# Reading an antibody interface with an HTH hxlR-type protein

How does one binding surface meet acidic, basic and nonpolar side chains at once? Charged groups give up water reluctantly, while nonpolar ones are readily buried. This site on an HTH hxlR-type domain-containing protein presents all three to our binder, an antibody Fv. Every structure here is computed, as is every verdict on whether binding gains, loses or holds; nothing is measured.

Target sequence: MENNLNPAHCPAMDTIALIGGRWKVVILHVLSKHARRFGEISVRVPSISRKVLTEQLKELEADGLISRKQYNELPRKVEYALTEYGESLCPLLAYIAAWTKESVHTRLN

Starting Fv: VH: QITLKESGPTLVKPTQTLTLTCTFSGFSLNPYGGQISWIRQPPGKALEWLALINGSGIEYNNPSLKSRLTVTKDTSKNQVVLTMTNMDPVDTATYYCARVRWSSGFHYWGQGTLVTVSS VL: DIQMTQSPSSLSTSVGDRVTITCRASQGIERALAWYQQKPGKAPKLLIYEASKLRSGVASRFSGSGSGTDFTFTISSLQPEDVATYFCQQSYQYPPTFGQGTKLEIK

Backbone model:
Amino acid sequence: MENNLNPAHCPAMDTIALIGGRWKVVILHVLSKHARRFGEISVRVPSISRKVLTEQLKELEADGLISRKQYNELPRKVEYALTEYGESLCPLLAYIAAWTKESVHTRLN
Amino acid sequence: QITLKESGPTLVKPTQTLTLTCTFSGFSLNPYGGQISWIRQPPGKALEWLALINGSGIEYNNPSLKSRLTVTKDTSKNQVVLTMTNMDPVDTATYYCARVRWSSGFHYWGQGTLVTVSS
Amino acid sequence: DIQMTQSPSSLSTSVGDRVTITCRASQGIERALAWYQQKPGKAPKLLIYEASKLRSGVASRFSGSGSGTDFTFTISSLQPEDVATYFCQQSYQYPPTFGQGTKLEIK
Repeated sequence: MENNLNPAHCPAMDTIALIGGRWKVVILHVLSKHARRFGEISVRVPSISRKVLTEQLKELEADGLISRKQYNELPRKVEYALTEYGESLCPLLAYIAAWTKESVHTRLN
Repeated sequence: QITLKESGPTLVKPTQTLTLTCTFSGFSLNPYGGQISWIRQPPGKALEWLALINGSGIEYNNPSLKSRLTVTKDTSKNQVVLTMTNMDPVDTATYYCARVRWSSGFHYWGQGTLVTVSS
Repeated sequence: DIQMTQSPSSLSTSVGDRVTITCRASQGIERALAWYQQKPGKAPKLLIYEASKLRSGVASRFSGSGSGTDFTFTISSLQPEDVATYFCQQSYQYPPTFGQGTKLEIK
């Protein structure tokens, strides 16, 4: 069976599939500040388990939004950073945050 | 080799609109990366970030100047255009375009163009 | 906006001396700080990013340290070609903001 199931498909839904869920936006926001080790991300994303953070980072890396960088220093240092693709989302997320502040503030007043 | 170059008028009268073009080579503005910022420096003063545009066409402007700024791109010409309305003598500055790596700083800059605003 | 304050505003010292410039942010910016060199009539040149990471191709006599609100830029042994203005820039939040600069001269 073949059908055209999604004539109402919105490209914004693809963005939601890419960065949606409880954790990815927060992780991307945290990494937008600078590159960070796993532990530095973990303490800044409350209530995330180590297992879940590992899974989220793997998904973000597979989608090309972050990369792992391993340095030649001792002790061995691994950091996660936004790629240029991940950085392209930063202005979008800033607009979403601004919209949320305005709409929540206006609604409550 | 990545290069950027600003072009446009060097003298503008108060209340006029400034239009500057950044022509670049050595990289592409595409949806997977690439951002260009406009930054200005009044003589003897600190740099001020004005705005950016990315490969997807998303613009973000400095809130202090938001109503005065528009940034557009023409990917086929490797150009980004800054439009700034209602110029005033305090806007006299050298204007730069720069390739942005947000978390890593501004790696590549144009040579800059001095725009003087006077009657 | 996050304000960046540099100290000193100018500095005159001798070739071979150690140079220290400081930058203070009006709020915590973690390690989201860059240092630039700018020579008269030229565009800025990025030297250091993420507070302490040296850009590829930049001389090793340049270094940076700090996190939070207080940052230090160091030239270990001043060379004649280092005469320039140096300034910091935060990339912690929009809009990115710059320090007013430190003019470095040689006696």

HC and LC mark the binder's heavy and light chains, and residues without either prefix belong to the target. Numbering runs sequentially along each chain, following no antibody scheme. Each mutant is built on the current lead and compared with it.

## The Glu84 helix and the Lys33 edge

HC Gln35, in CDR-H1, hydrogen-bonds to the backbone of target Glu87, while LC Gln93, in CDR-L3, grazes Lys33. What happens to affinity when HC Gln35Leu and LC Gln93Glu are introduced?

Prediction: Affinity rises, and this mutant becomes the current lead. HC Leu35 rests against Glu87, LC Glu93 still only grazes Lys33, and LC Tyr94 loses its packing with Pro91. Nonpolar contact or a favorable charge near the lysine could help, but we cannot credit either edit alone.

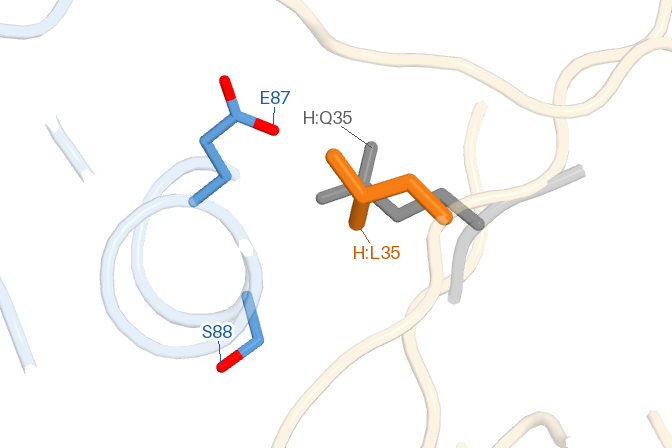
HC Gln35Leu beside Glu87 and Ser88, with the old side chain gray, the new one orange and target residues blue. The close-ups each come from a single predicted structure, whose polar contacts are dashed; a bond that most other predictions lack is treated as absent in the text.

LC Tyr92, in CDR-L3, lies against Lys33 and hydrogen-bonds to it through its own backbone. In the model, does LC Tyr92Gln tighten or loosen the complex?

Prediction: It loosens the complex. The Lys33 contacts survive, while elsewhere HC Ile58 gains packing with Leu92 and HC Trp102 loses packing with Glu87. Perhaps a ring supports lysine's long carbon chain better than a flexible amide does.

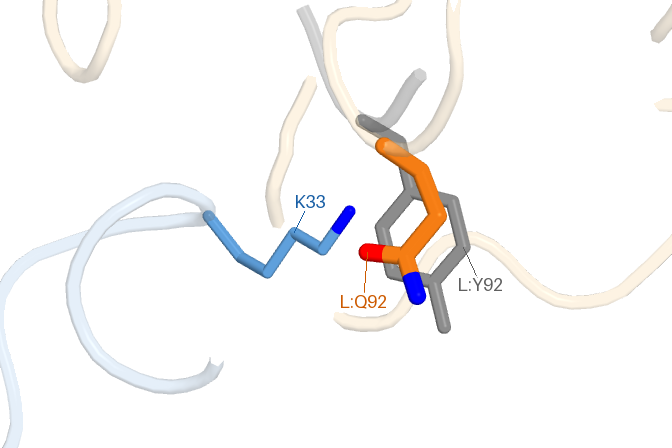
LC Tyr92Gln beside target Lys33.

HC Gly34, in CDR-H1, makes a backbone hydrogen bond to Glu84. Should we worry that HC Gly34Leu might wreck binding?

Prediction: Yes, binding is expected to worsen. The hydrogen bond disappears, and leucine scarcely reaches Glu84. Glycine may permit a backbone shape or close approach that leucine cannot.

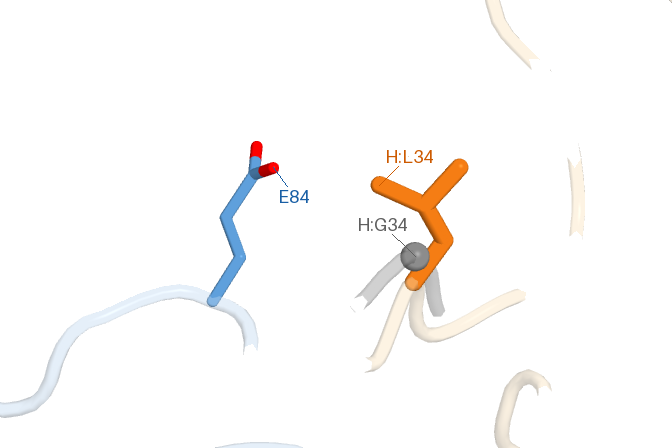
HC Gly34Leu beside target Glu84.

HC Tyr32, in CDR-H1, lies against Tyr85, their backbones hydrogen-bonded. HC Arg101, in CDR-H3, contacts Glu84 and Glu87, salt-bridges the latter and hydrogen-bonds to the Leu82 backbone. True or false: with HC Tyr32Val and HC Arg101Leu, the Fv no longer binds as well as the current lead.

Prediction: True, it binds far less well. Packing with Tyr85 and Glu84 remains, but the polar contacts at both positions vanish. HC Gly34 also loses its bond to Glu84 and HC Trp102 its packing with Glu87, though HC Leu35 reaches Pro91. Removing a positive charge from this acidic patch is a likely cost, although the edits are not separated.

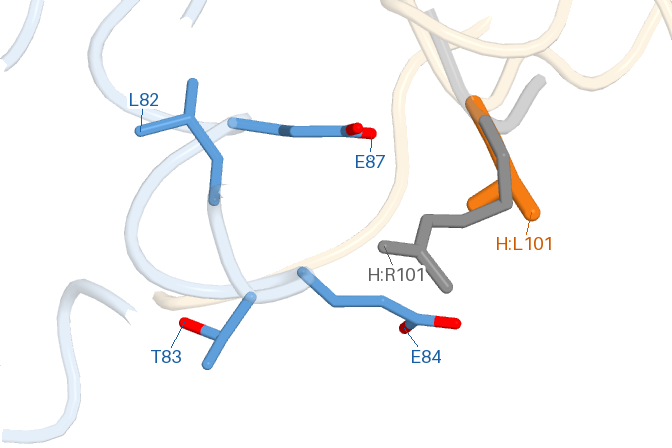
HC Arg101Leu among target Leu82, Thr83, Glu84 and Glu87.

Consider again LC Tyr92, which lies against Lys33 and bonds to it. What happens to affinity with LC Tyr92Leu?

Prediction: Affinity falls. Leucine keeps the same kinds of contact, so these do not explain the loss. Together with the glutamine result, this suggests that tyrosine's broad, flat shape matters more than simple greasiness.

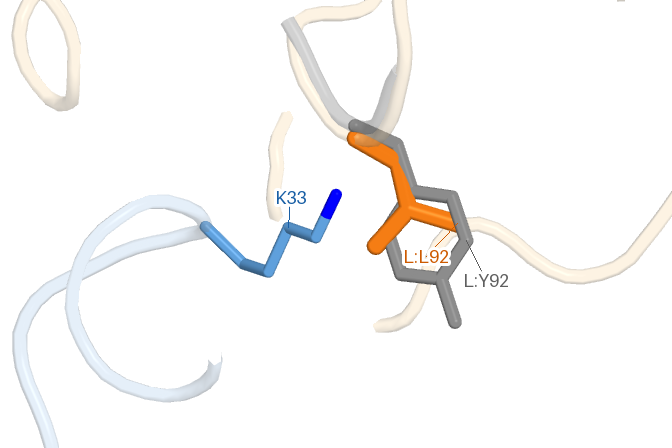
LC Tyr92Leu beside target Lys33.

## CDR-L2 and the heavy-chain flanks

LC Lys53, in CDR-L2, forms a salt bridge with Glu79 on a target strand. Does LC Lys53Trp tighten or loosen the modelled complex?

Prediction: It loosens the complex greatly. No reliable binding arrangement emerges, so we cannot describe new contacts. Plausibly, a bulky neutral ring is a poor replacement for the charge paired with Glu79.

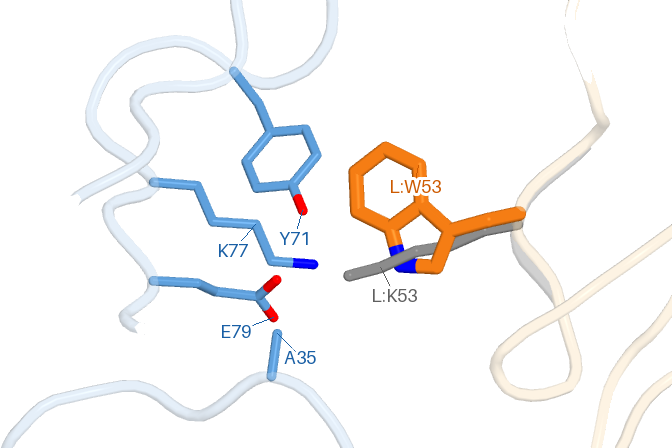
LC Lys53Trp, laid onto the current lead's pose, near target Ala35, Tyr71, Lys77 and Glu79.

HC Ile58, in CDR-H2, sits against Pro91. Is there reason to fear for binding with HC Ile58Phe?

Prediction: No, it seems to leave binding about where it is. Phenylalanine touches Leu92 as well as Pro91, but the added contact brings no clear benefit, and the current lead keeps isoleucine.

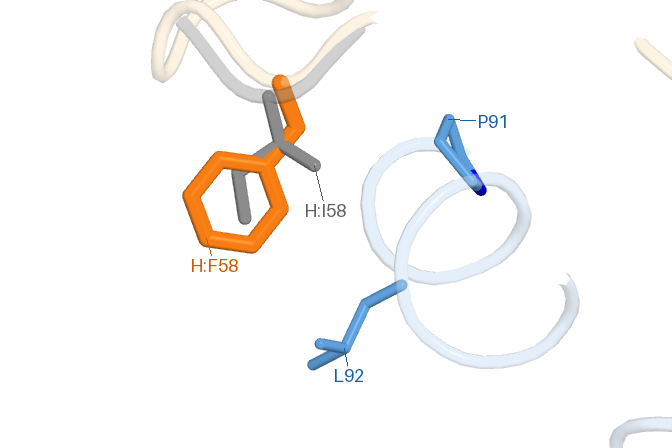
HC Ile58Phe beside target Pro91 and Leu92.

HC Pro31, in CDR-H1, only skims Tyr85 and Ser88. True or false: with HC Pro31Tyr, the Fv no longer matches the current lead.

Prediction: True, it binds less well. The new ring settles against Tyr85, but HC Gly34 loses its hydrogen bond to Glu84. Proline's rigidity may help hold the loop in position for that bond.

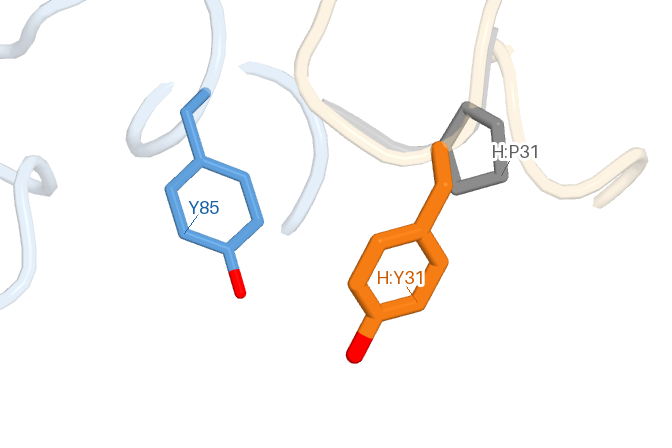
HC Pro31Tyr beside target Tyr85.

## CDR-L1 and CDR-H3

In CDR-L1, LC Glu30 salt-bridges Arg36 and Arg44, while LC Ala32 brushes Lys33 and His34. What happens to affinity when LC Glu30Thr and LC Ala32Thr arrive together?

Prediction: Affinity falls sharply. LC Thr30 hydrogen-bonds to His34, LC Thr32 presses against Lys33 and bonds to its backbone, and LC Arg31 gains a salt bridge to Glu79. These apparently cannot repay the lost pairing with the target's arginines, though added bulk at LC position 32 may share the blame.

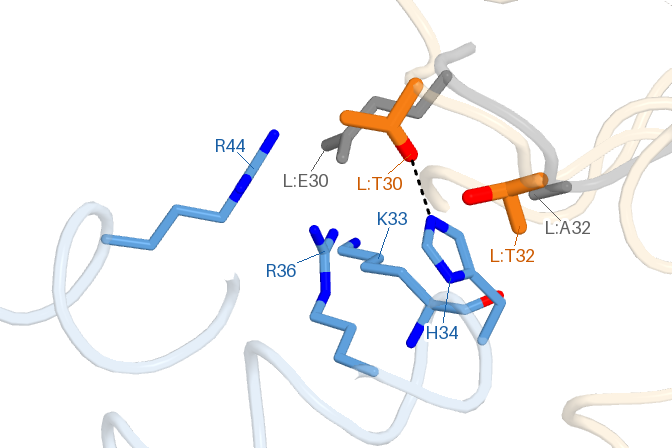
LC Glu30Thr and LC Ala32Thr near target Lys33, His34, Arg36 and Arg44.

Next door, LC Arg31 salt-bridges Glu40, lies against His34 and hydrogen-bonds to His34 and the Ala35 backbone. In the model, does LC Arg31Tyr tighten or loosen the complex?

Prediction: It loosens the complex. Tyrosine keeps the His34 packing and the Ala35 bond, and LC Glu30 gains packing with His34. However, the hydrogen bond to His34 goes, and Glu40 gets a neutral hydrogen-bond partner, probably a poor substitute for a positive charge.

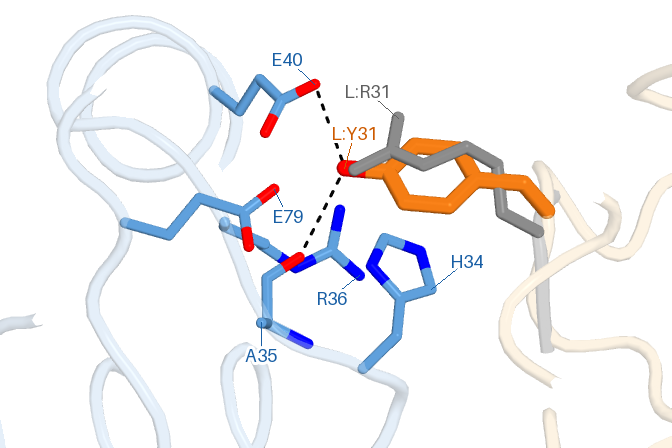
LC Arg31Tyr among target His34, Ala35, Arg36, Glu40 and Glu79.

In CDR-H3, HC Arg99 salt-bridges Glu84, while HC Arg101 salt-bridges Glu87 and also contacts Leu82 and Glu84. Should we worry about HC Arg99Tyr combined with HC Arg101Asn?

Prediction: Yes, binding should worsen drastically. The model cannot place the Fv with confidence, so new contacts are unknown. The target's glutamates likely need positive partners, but each arginine's share is unresolved.

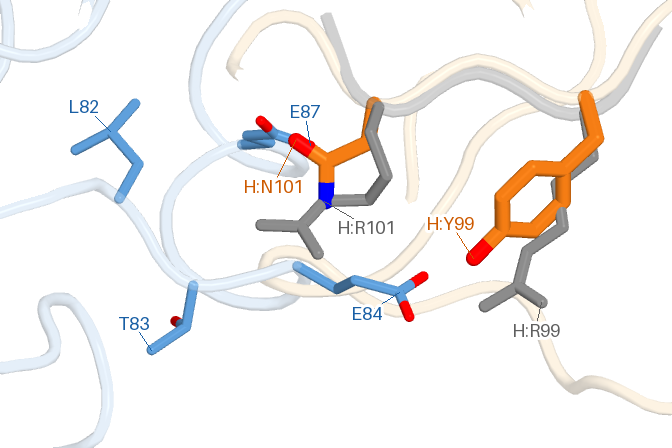
HC Arg99Tyr and HC Arg101Asn, laid onto the current lead's pose, near target Leu82, Thr83, Glu84 and Glu87.

Back in CDR-L1, LC Ala32 makes only glancing contact with Lys33 and His34. True or false: with LC Ala32Gly, the Fv no longer binds as well as the current lead.

Prediction: False; it binds better, and the edit is carried forward. Glycine just brushes His34, and HC Tyr60 loses its packing with Pro91. The contacts do not explain the gain, though removing a methyl group might let the loop settle more comfortably.

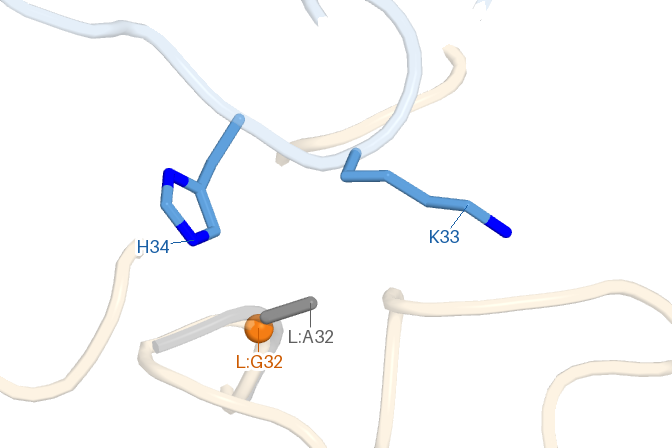
LC Ala32Gly beside target Lys33 and His34.

## The CDR-H1 glycines

HC Gly33 lightly touches Glu84 and Tyr85, and HC Gly34 holds its backbone bond to Glu84. What happens to affinity with HC Gly33Ser plus HC Gly34Leu?

Prediction: Affinity falls. Serine rests against Glu84, but leucine makes no consistent target contact. The missing backbone bond is a plausible cause, although this pair cannot tell us what serine does alone.

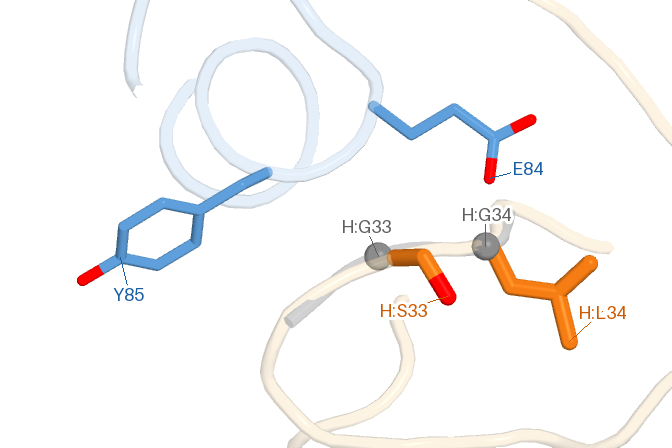
HC Gly33Ser and HC Gly34Leu near target Glu84 and Tyr85.

Now leave HC Gly33 in place and change only the glycine that bonds to Glu84. In the current lead, does HC Gly34Leu tighten or loosen the modelled complex?

Prediction: It loosens the complex. Leucine again trades the hydrogen bond for a faint touch on Glu84. The same result in two backgrounds strengthens the inference that this bond relies on glycine's small size or flexibility.

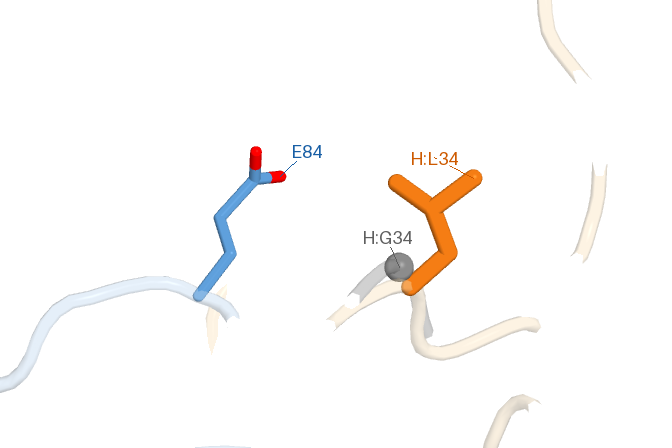
HC Gly34Leu next to target Glu84.

## Around Tyr95 and Lys33

HC Tyr60, in CDR-H2, lies against Ala94 and Tyr95. Should we fear that HC Tyr60Leu will spoil binding?

Prediction: No, it should enhance binding, and this mutant becomes the current lead. Leucine only skims Ala94 and Tyr95, so added contact is not the explanation. A smaller side chain may let its neighbors fit better.

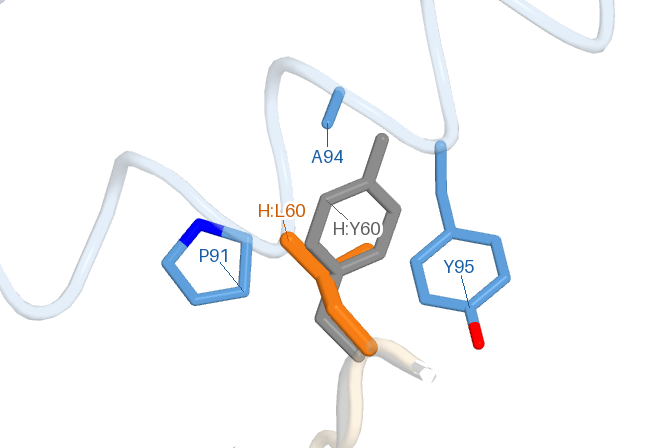
HC Tyr60Leu near target Pro91, Ala94 and Tyr95.

HC Ser103, in CDR-H3, grazes Ser32, Lys33, His34 and Glu87, while LC Tyr92 keeps its packing and backbone bond with Lys33. True or false: with HC Ser103Thr and LC Tyr92Trp, the Fv no longer matches the current lead.

Prediction: False; it binds about as well, and neither edit is kept. Threonine nestles against Ser32, Lys33 and His34, and tryptophan retains the Lys33 contacts while adding His34. HC Trp102 gains a hydrogen bond to the Ser32 backbone and LC Glu30 gains one to His34, but LC Arg31 loses its backbone bond to His34. This fits an aromatic preference at LC position 92, though the edits could be offsetting each other.

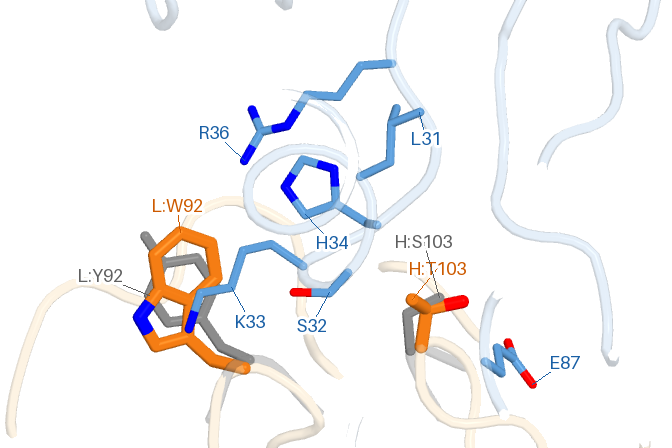
HC Ser103Thr and LC Tyr92Trp among target Leu31, Ser32, Lys33, His34, Arg36 and Glu87.

In the current lead, HC Ile58 reaches Pro91, Leu92 and Tyr95. What happens to affinity when HC Ile58Phe is introduced here?

Prediction: Affinity falls. Phenylalanine meets the same residues, but HC Glu59 loses its backbone hydrogen bond to Tyr95. With isoleucine already covering the patch, the ring may simply displace the neighboring backbone. An edit that is neutral in one background can be costly in another.

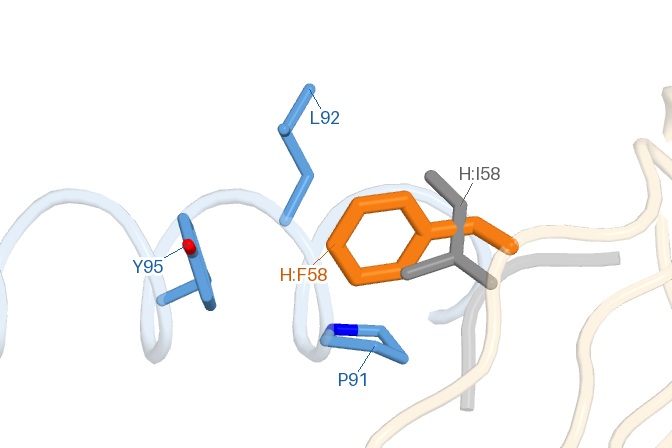
HC Ile58Phe beside target Pro91, Leu92 and Tyr95.

## The whole interface

The best design in the series carries HC Gln35Leu, HC Tyr60Leu, LC Ala32Gly and LC Gln93Glu. It is predicted to bind far better than the starting Fv, and its interface is modelled with confidence.

Final Fv: VH: QITLKESGPTLVKPTQTLTLTCTFSGFSLNPYGGLISWIRQPPGKALEWLALINGSGIELNNPSLKSRLTVTKDTSKNQVVLTMTNMDPVDTATYYCARVRWSSGFHYWGQGTLVTVSS VL: DIQMTQSPSSLSTSVGDRVTITCRASQGIERGLAWYQQKPGKAPKLLIYEASKLRSGVASRFSGSGSGTDFTFTISSLQPEDVATYFCQQSYEYPPTFGQGTKLEIK

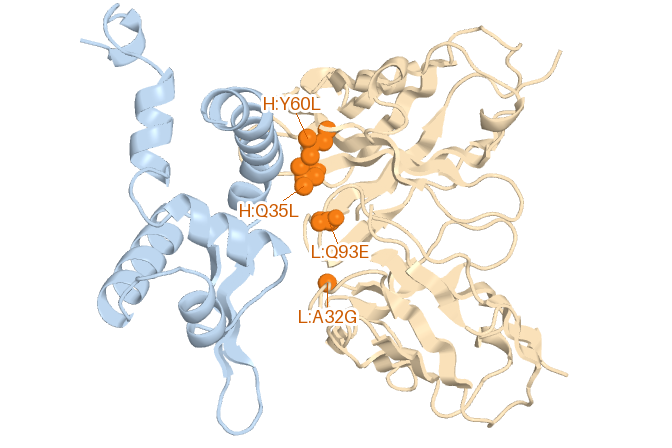
The whole final complex, with the target pale blue, the binder pale orange and side chains that differ from the start shown as orange spheres.

So what does this target want? The predictions favor matched charges: HC Arg99 and HC Arg101 facing Glu84 and Glu87, LC Lys53 facing Glu79, LC Arg31 facing Glu40, and LC Glu30 facing Arg36 and Arg44. Only LC Lys53 and LC Arg31 are tested singly; the others rest on paired edits.

They also favor glycine at HC position 34 and LC position 32, proline at HC position 31, and an aromatic ring at LC position 92. By the Tyr95 patch, they prefer the moderate bulk of HC Ile58 and HC Leu60 to rings. HC Tyr32 and HC Trp102 supply further packing and backbone bonds in the model, although neither is edited alone, and HC Leu35 and LC Glu93 are supported only as a pair.

The predictions argue against trading salt bridges for neutral contacts, and against adding bulk where it costs a backbone hydrogen bond.